The target was a bacterial HMA domain-containing protein.

Target sequence: MRTITAIISVEKLTANAIAPLTAALKQVPGVQSIDFSLERSVAVVEFDGGEAKVDDLLRAVQQAGYQVL

Starting nanobody, numbered sequentially along the chain: EVKLVESGGGLVQPGGSLRLSCAASGRTSILYAMGWYRQTPGKQRDLVAGIINVGFTIYGDSVKGRFTISRDNTKNTVYLQMNSLKPEDTAVYYCAATTGYAIDVDDMEYWGQGTQVTVSS

Here is the predicted structure of the unmutated complex.
Amino acid sequence: MRTITAIISVEKLTANAIAPLTAALKQVPGVQSIDFSLERSVAVVEFDGGEAKVDDLLRAVQQAGYQVL
Amino acid sequence: EVKLVESGGGLVQPGGSLRLSCAASGRTSILYAMGWYRQTPGKQRDLVAGIINVGFTIYGDSVKGRFTISRDNTKNTVYLQMNSLKPEDTAVYYCAATTGYAIDVDDMEYWGQGTQVTVSS
Repeated sequence: MRTITAIISVEKLTANAIAPLTAALKQVPGVQSIDFSLERSVAVVEFDGGEAKVDDLLRAVQQAGYQVL
Repeated sequence: EVKLVESGGGLVQPGGSLRLSCAASGRTSILYAMGWYRQTPGKQRDLVAGIINVGFTIYGDSVKGRFTISRDNTKNTVYLQMNSLKPEDTAVYYCAATTGYAIDVDDMEYWGQGTQVTVSS
């Protein structure tokens, strides 16, 4: 198993987005950790590359109502 | 097509400093992330530092607090300032770049030829 880090740029990432994005990303099987930088508007996600793909993470962000850049 | 050219490697004593440069040319506007990886003989390339378009940076655990990645967008150049160098930092350092969101050796799409850094008395 290999842990992969995705750094996902999100449009207009504010503090209000942390809870819903965390909830959405946690539902993706294989996600191991989730961090945010509001200053740079990014979500930093570590995941098991054998269980998930970056596209799964992007879809979760979009379905939570946020735009991936 | 993107071309990456590293420079700045060399021999330095423990505790010393070096600054690596990676000049990017070609279709650089498509790049999402650039970074530095290093490799010792018989081992995989390991992430040293990465930087994405909006300036967010990430570091490998063994170099946090000692190395700093930065970018000069006017020159399409990424730098790695390496301070407090140790013998275990001895490696070939590679510049890499990708259009994707994953910062992993297998997801890097463009590589430089590498520059040797040797930390020895």

Every structure and every effect on binding described here was predicted by computation, not measured.

## Variant 1: F56M

The binder's F56, in CDR2, lay against target I7, S37, R40, V42 and V44. Changing it to methionine gave a large predicted loss, so the starting design remained the incumbent.

Of those five partners, M56 kept only V42 and V44. Elsewhere, binder I58 picked up target T5, and binder Y101 lost target V54. A flexible chain probably could not cover this patch as the flat ring had.

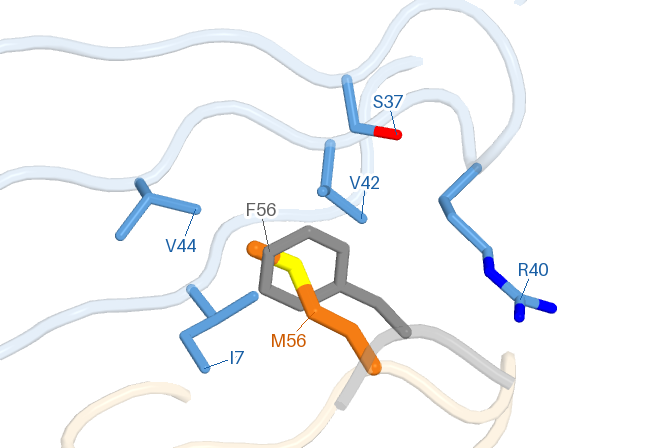
F56M beside target I7, S37, R40, V42 and V44, with the old side chain in gray, the new one in orange and target residues in blue. These views use one predicted model apiece and draw its polar contacts as dashes; a bond that most other predictions lack is treated as absent in the text.

## Variant 2: D104N

In CDR3, D104 formed a salt bridge with target R2 and rested against I4. With asparagine there, computed binding went up sharply, and this variant became the incumbent.

N104 gave up the salt bridge, kept the I4 contact and hydrogen-bonded to the backbone of target T3 and T5. Unlike a carboxylate, an amide can donate hydrogen bonds as well as accept them, which likely suited the exposed backbone of this strand.

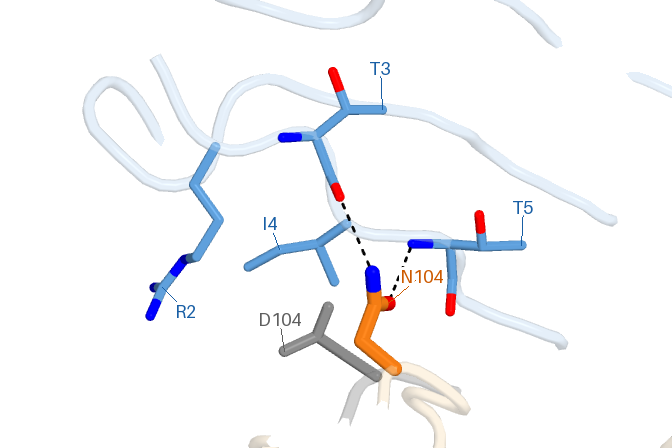
D104N with target R2, T3, I4 and T5.

## Variant 3: F56W

Tryptophan put a larger ring system where the binder's F56 met target I7, S37, R40, V42 and V44. The variant scored far below the incumbent and was dropped.

W56 reached all five residues, although binder I58 lost its contact with target I7. The extra bulk may have disturbed neighboring packing, but the contacts hardly explain so large a drop.

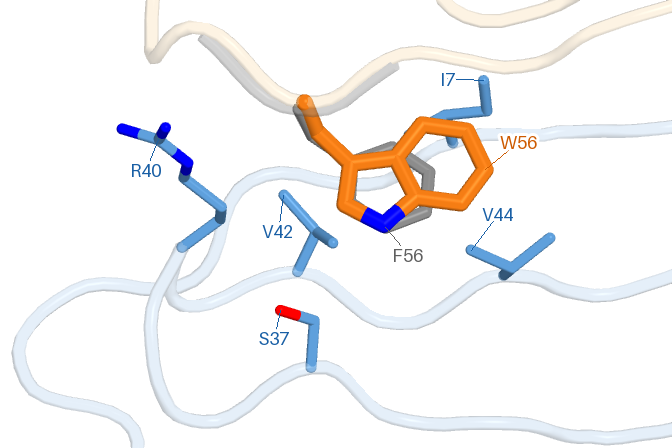
F56W with target I7, S37, R40, V42 and V44.

## Variant 4: I103M

I103 in CDR3 shared a backbone-to-backbone hydrogen bond with target T5 and leaned on T5 and I7. Methionine brought a large predicted loss, so isoleucine stayed.

M103 preserved the hydrogen bond and the I7 contact but no longer packed against T5. The beta-branched isoleucine probably fitted more closely and helped keep the loop extended along the target strand.

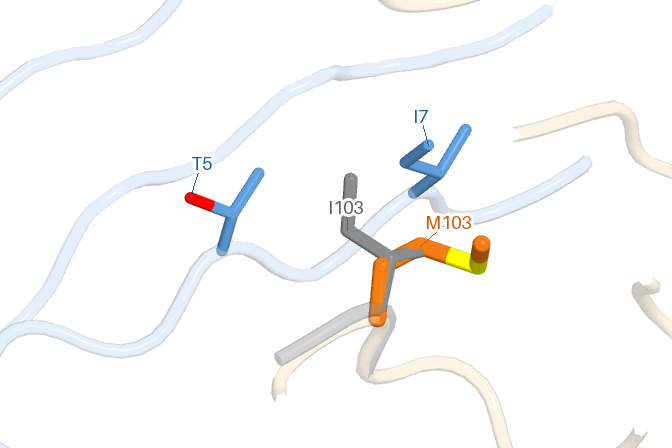
I103M with target T5 and I7.

## Variant 5: V105A

This change trimmed V105, a CDR3 residue with no lasting contact with the target, to alanine. The result was a predicted gain, making D104N+V105A the incumbent.

A105 had no consistent partner either, so the contacts do not explain the gain. An effect on loop conformation is one possibility.

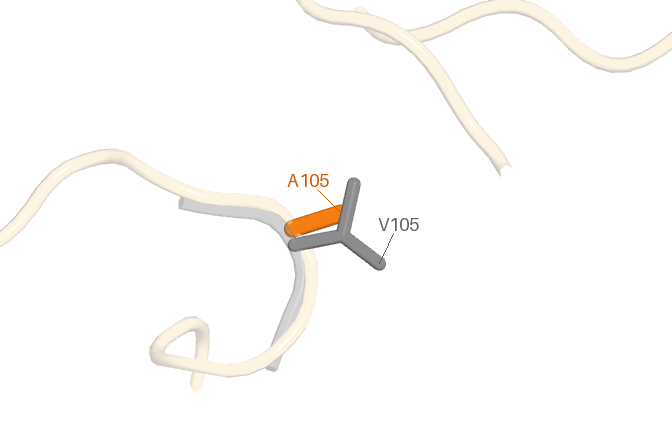
V105A, with no target residue near enough to be drawn.

## Variant 6: F56M

Methionine was now tried in the D104N+V105A background, where binder F56 still covered target I7, S37, R40, V42 and V44. Computed binding fell steeply, and the incumbent stood.

M56 held R40, V42 and V44 but missed I7 and S37, while binder Y101 gained a contact with target I7. Both methionine variants thus lost I7 and S37 at this position, suggesting that the ring's reach mattered.

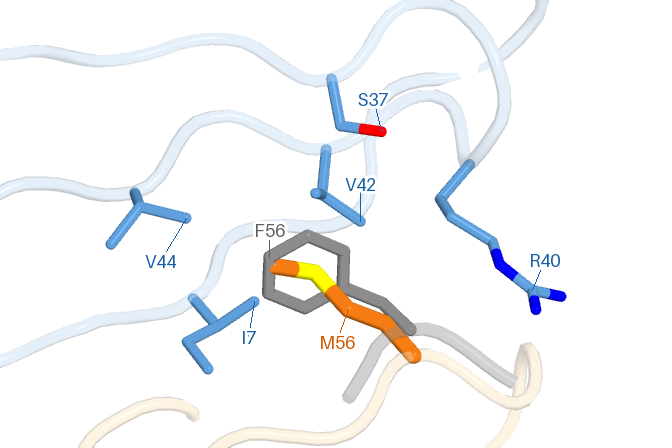
F56M with target I7, S37, R40, V42 and V44.

## Variant 7: A102L

A102 in CDR3 only grazed target I4, T5, A6 and V54. The leucine variant scored about level with the incumbent and was not carried forward.

L102 settled against target I4, A6, F47 and V54. There was apparently room for a larger hydrophobic group, but filling it brought no net predicted benefit.

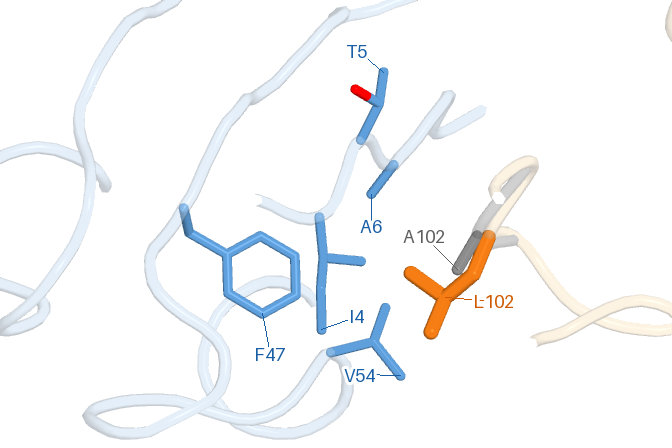
A102L with target I4, T5, A6, F47 and V54.

## Variant 8: N104G

Glycine removed the side chain of binder N104, which hydrogen-bonded to the backbone of target T3 and T5 and touched I4. Computed binding went down, and asparagine was retained.

G104 had no persistent contact with the target. That supports the inference that the amide's hydrogen bonds lay behind the earlier gain from D104N.

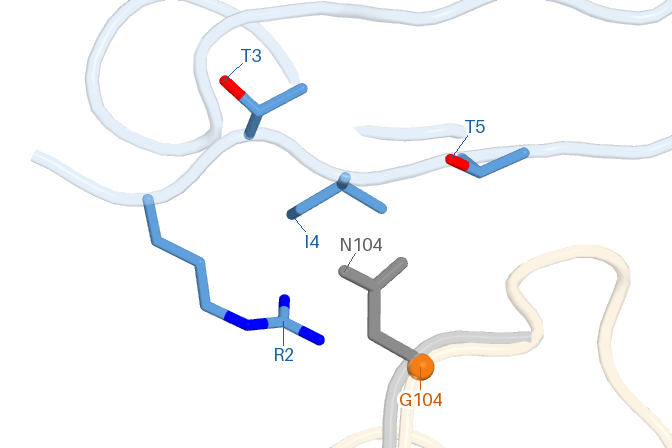
N104G with target R2, T3, I4 and T5.

## Variant 9: F56I

Isoleucine placed a branched aliphatic group where binder F56 spanned target I7, S37, R40, V42 and V44. A large predicted loss followed, leaving the incumbent in place.

I56 reached only R40 and V42. Hydrophobic character alone seemed insufficient without the length and broad face of the ring.

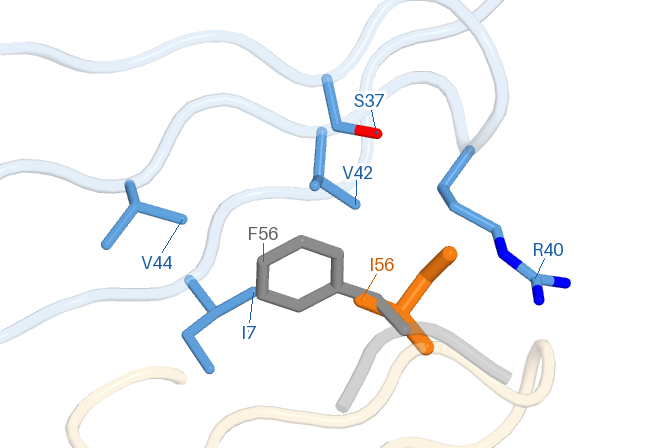
F56I with target I7, S37, R40, V42 and V44.

## Variant 10: A102V

Valine replaced binder A102, which sat in light contact with target I4, T5, A6 and V54. Computed binding was essentially unchanged, and alanine stayed.

V102 pressed against target I4 and V54, while binder Y101 lost its own contact with that valine. The two effects may have offset each other, though the leucine result also suggests that added bulk here was simply worth little.

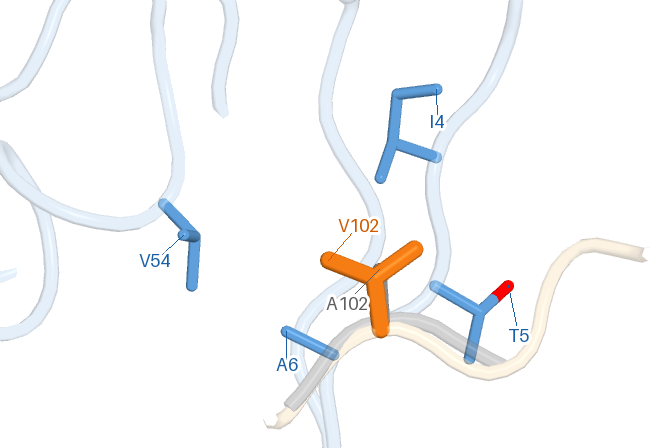
A102V with target I4, T5, A6 and V54.

## Variant 11: Y101T

Y101 in CDR3 paired its backbone with that of target I7. Its side chain lay against target V54, L58 and V68 and hydrogen-bonded to the backbone of L69. With threonine, the variant scored far below the incumbent and was discarded.

T101 kept only the backbone bond to I7. It was presumably too short to reach the hydrophobic helix residues or the end of the target chain.

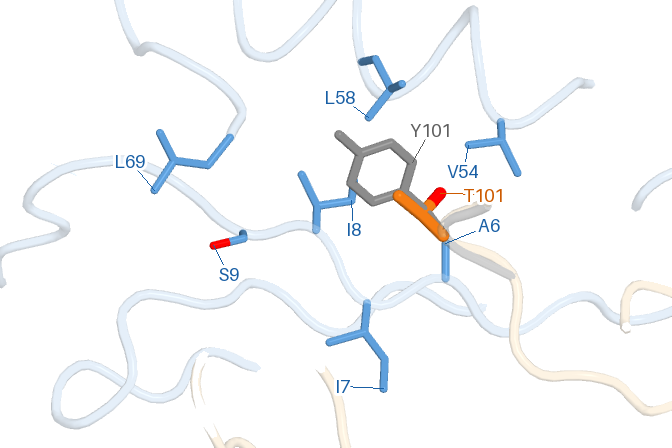
Y101T with target A6, I7, I8, S9, V54, L58 and L69.

## Variant 12: I52M

I52 in CDR2 rested on target I7. Changing it to methionine produced a predicted loss, so the incumbent was kept.

M52 still touched I7, which leaves the loss unexplained by contacts alone. A more flexible side chain may have cost more to hold in place.

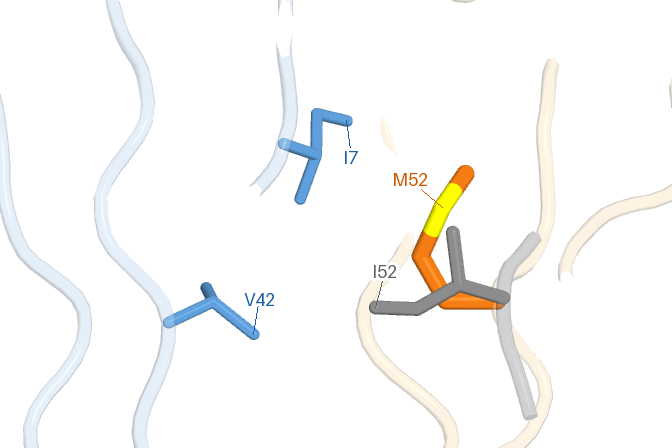
I52M with target I7 and V42.

## Variant 13: A102G

Glycine took the methyl group from binder A102, which brushed target I4, T5, A6 and V54. Computed binding dropped a long way, and the change was not kept.

G102 only skimmed T5 and A6. Binder N104 lost its contact with target I4, while Y101 gained one with target I7. Since alanine, valine and leucine scored alike, glycine probably made the backbone too flexible between positions 101 and 103, both of which paired with the target strand.

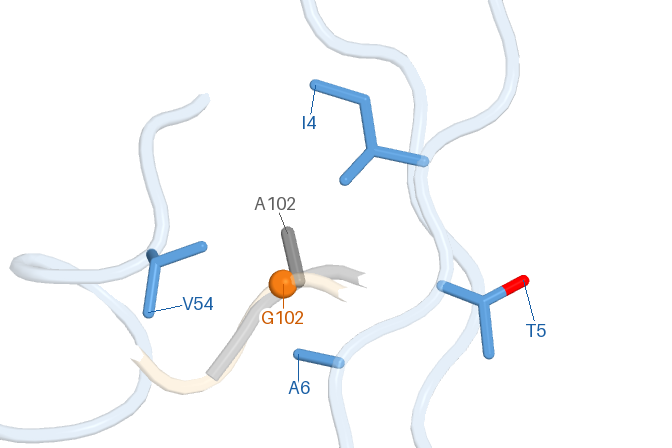
A102G with target I4, T5, A6 and V54.

## Variant 14: V54N

The binder's own V54, in CDR2, hydrogen-bonded through its backbone to target R40. The asparagine variant scored above the incumbent and replaced it, carrying D104N+V105A along.

N54 kept that bond and added one from its side chain to the backbone of R40. As at position 104, an amide likely helped by satisfying an exposed backbone group.

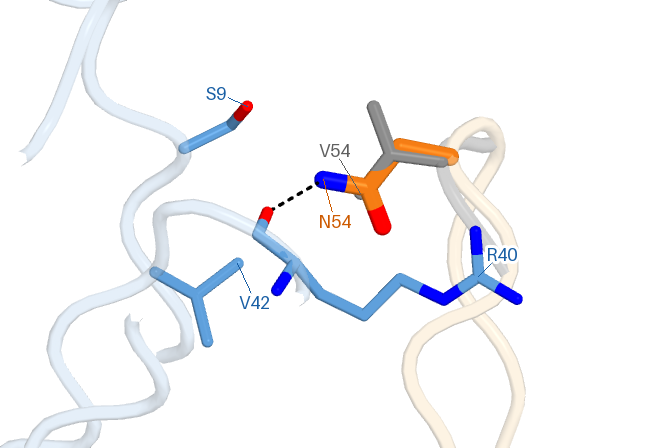
V54N with target S9, R40 and V42.

## Variant 15: F56P

Proline replaced binder F56, whose ring sat on target I7, S37, R40, V42 and V44. The predicted loss was large, and phenylalanine stayed.

P56 touched only R40 and V42, and binder N54 lost its hydrogen bonds to target R40. Besides covering less surface, proline's constrained backbone may have distorted CDR2.

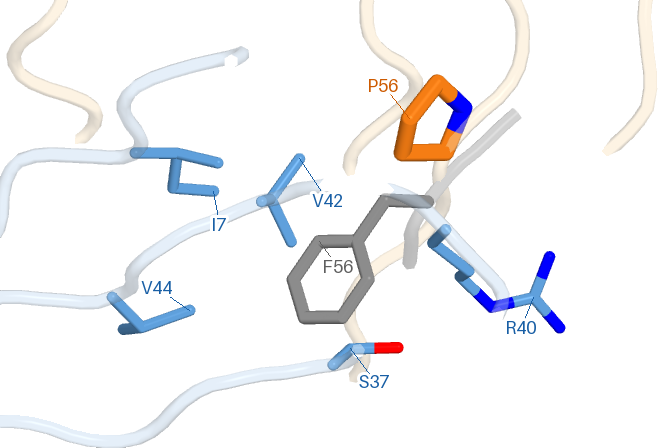
F56P with target I7, S37, R40, V42 and V44.

## Variant 16: N54L

Binder N54 hydrogen-bonded to target R40 through both backbone and side chain. Leucine, similar in size but nonpolar, sent computed binding down and was not adopted.

L54 made only glancing contact with target S9, R40 and L69, and the bonds to R40 were gone. Binder Y32 gained a hydrogen bond to target S9, apparently too little to compensate. With valine and leucine both below asparagine, polarity seemed to matter here.

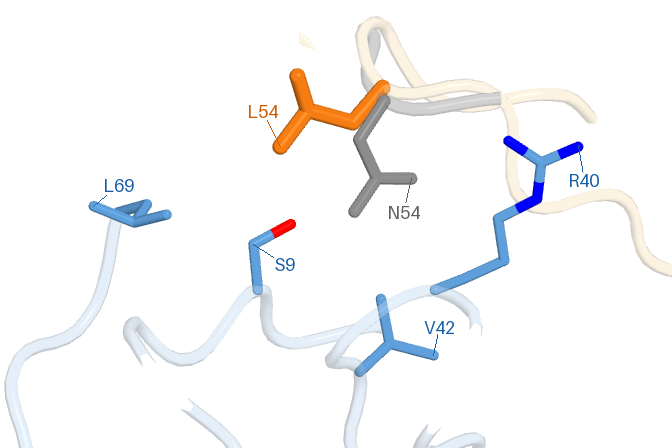
N54L with target S9, R40, V42 and L69.

## The final design and what the predictions favored

The best design overall was V54N+D104N+V105A, a large predicted gain over the start, with a confidently modelled interface.

Final sequence: EVKLVESGGGLVQPGGSLRLSCAASGRTSILYAMGWYRQTPGKQRDLVAGIINNGFTIYGDSVKGRFTISRDNTKNTVYLQMNSLKPEDTAVYYCAATTGYAINADDMEYWGQGTQVTVSS

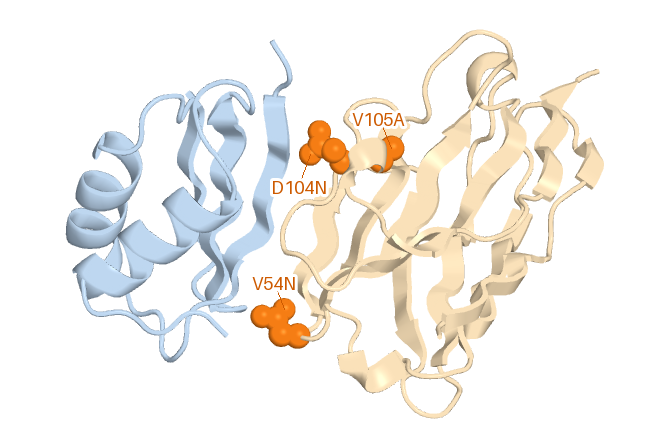
The final complex, with the target in pale blue, the binder in pale orange and the side chains of V54N+D104N+V105A as orange spheres.

The predictions favored a CDR3 that ran along the target strand from T3 to I7, pairing backbones through binder positions 101 and 103. Tyrosine at 101 reached target V54, L58 and V68, isoleucine was preferred to methionine at 103, and asparagine at 104 bonded to the target backbone. Position 102 accepted alanine, valine or leucine, and alanine scored above valine at 105. In the final model, binder D106 and D107 formed salt bridges with target R2, though neither was varied.

In CDR2, the predictions favored phenylalanine at 56 over every replacement tried, an amide at 54 facing target R40, and isoleucine at 52 against target I7. Binder Y32 and I58 also contacted I7 but went untested.

The changes to avoid, by these predictions, were methionine at 52, 56 or 103, glycine at 102 or 104, a short side chain at 101, a nonpolar one at 54, and a larger ring or nonaromatic residue at 56. Computed binding responded better to new hydrogen bonds with the target's backbone than to added hydrophobic bulk.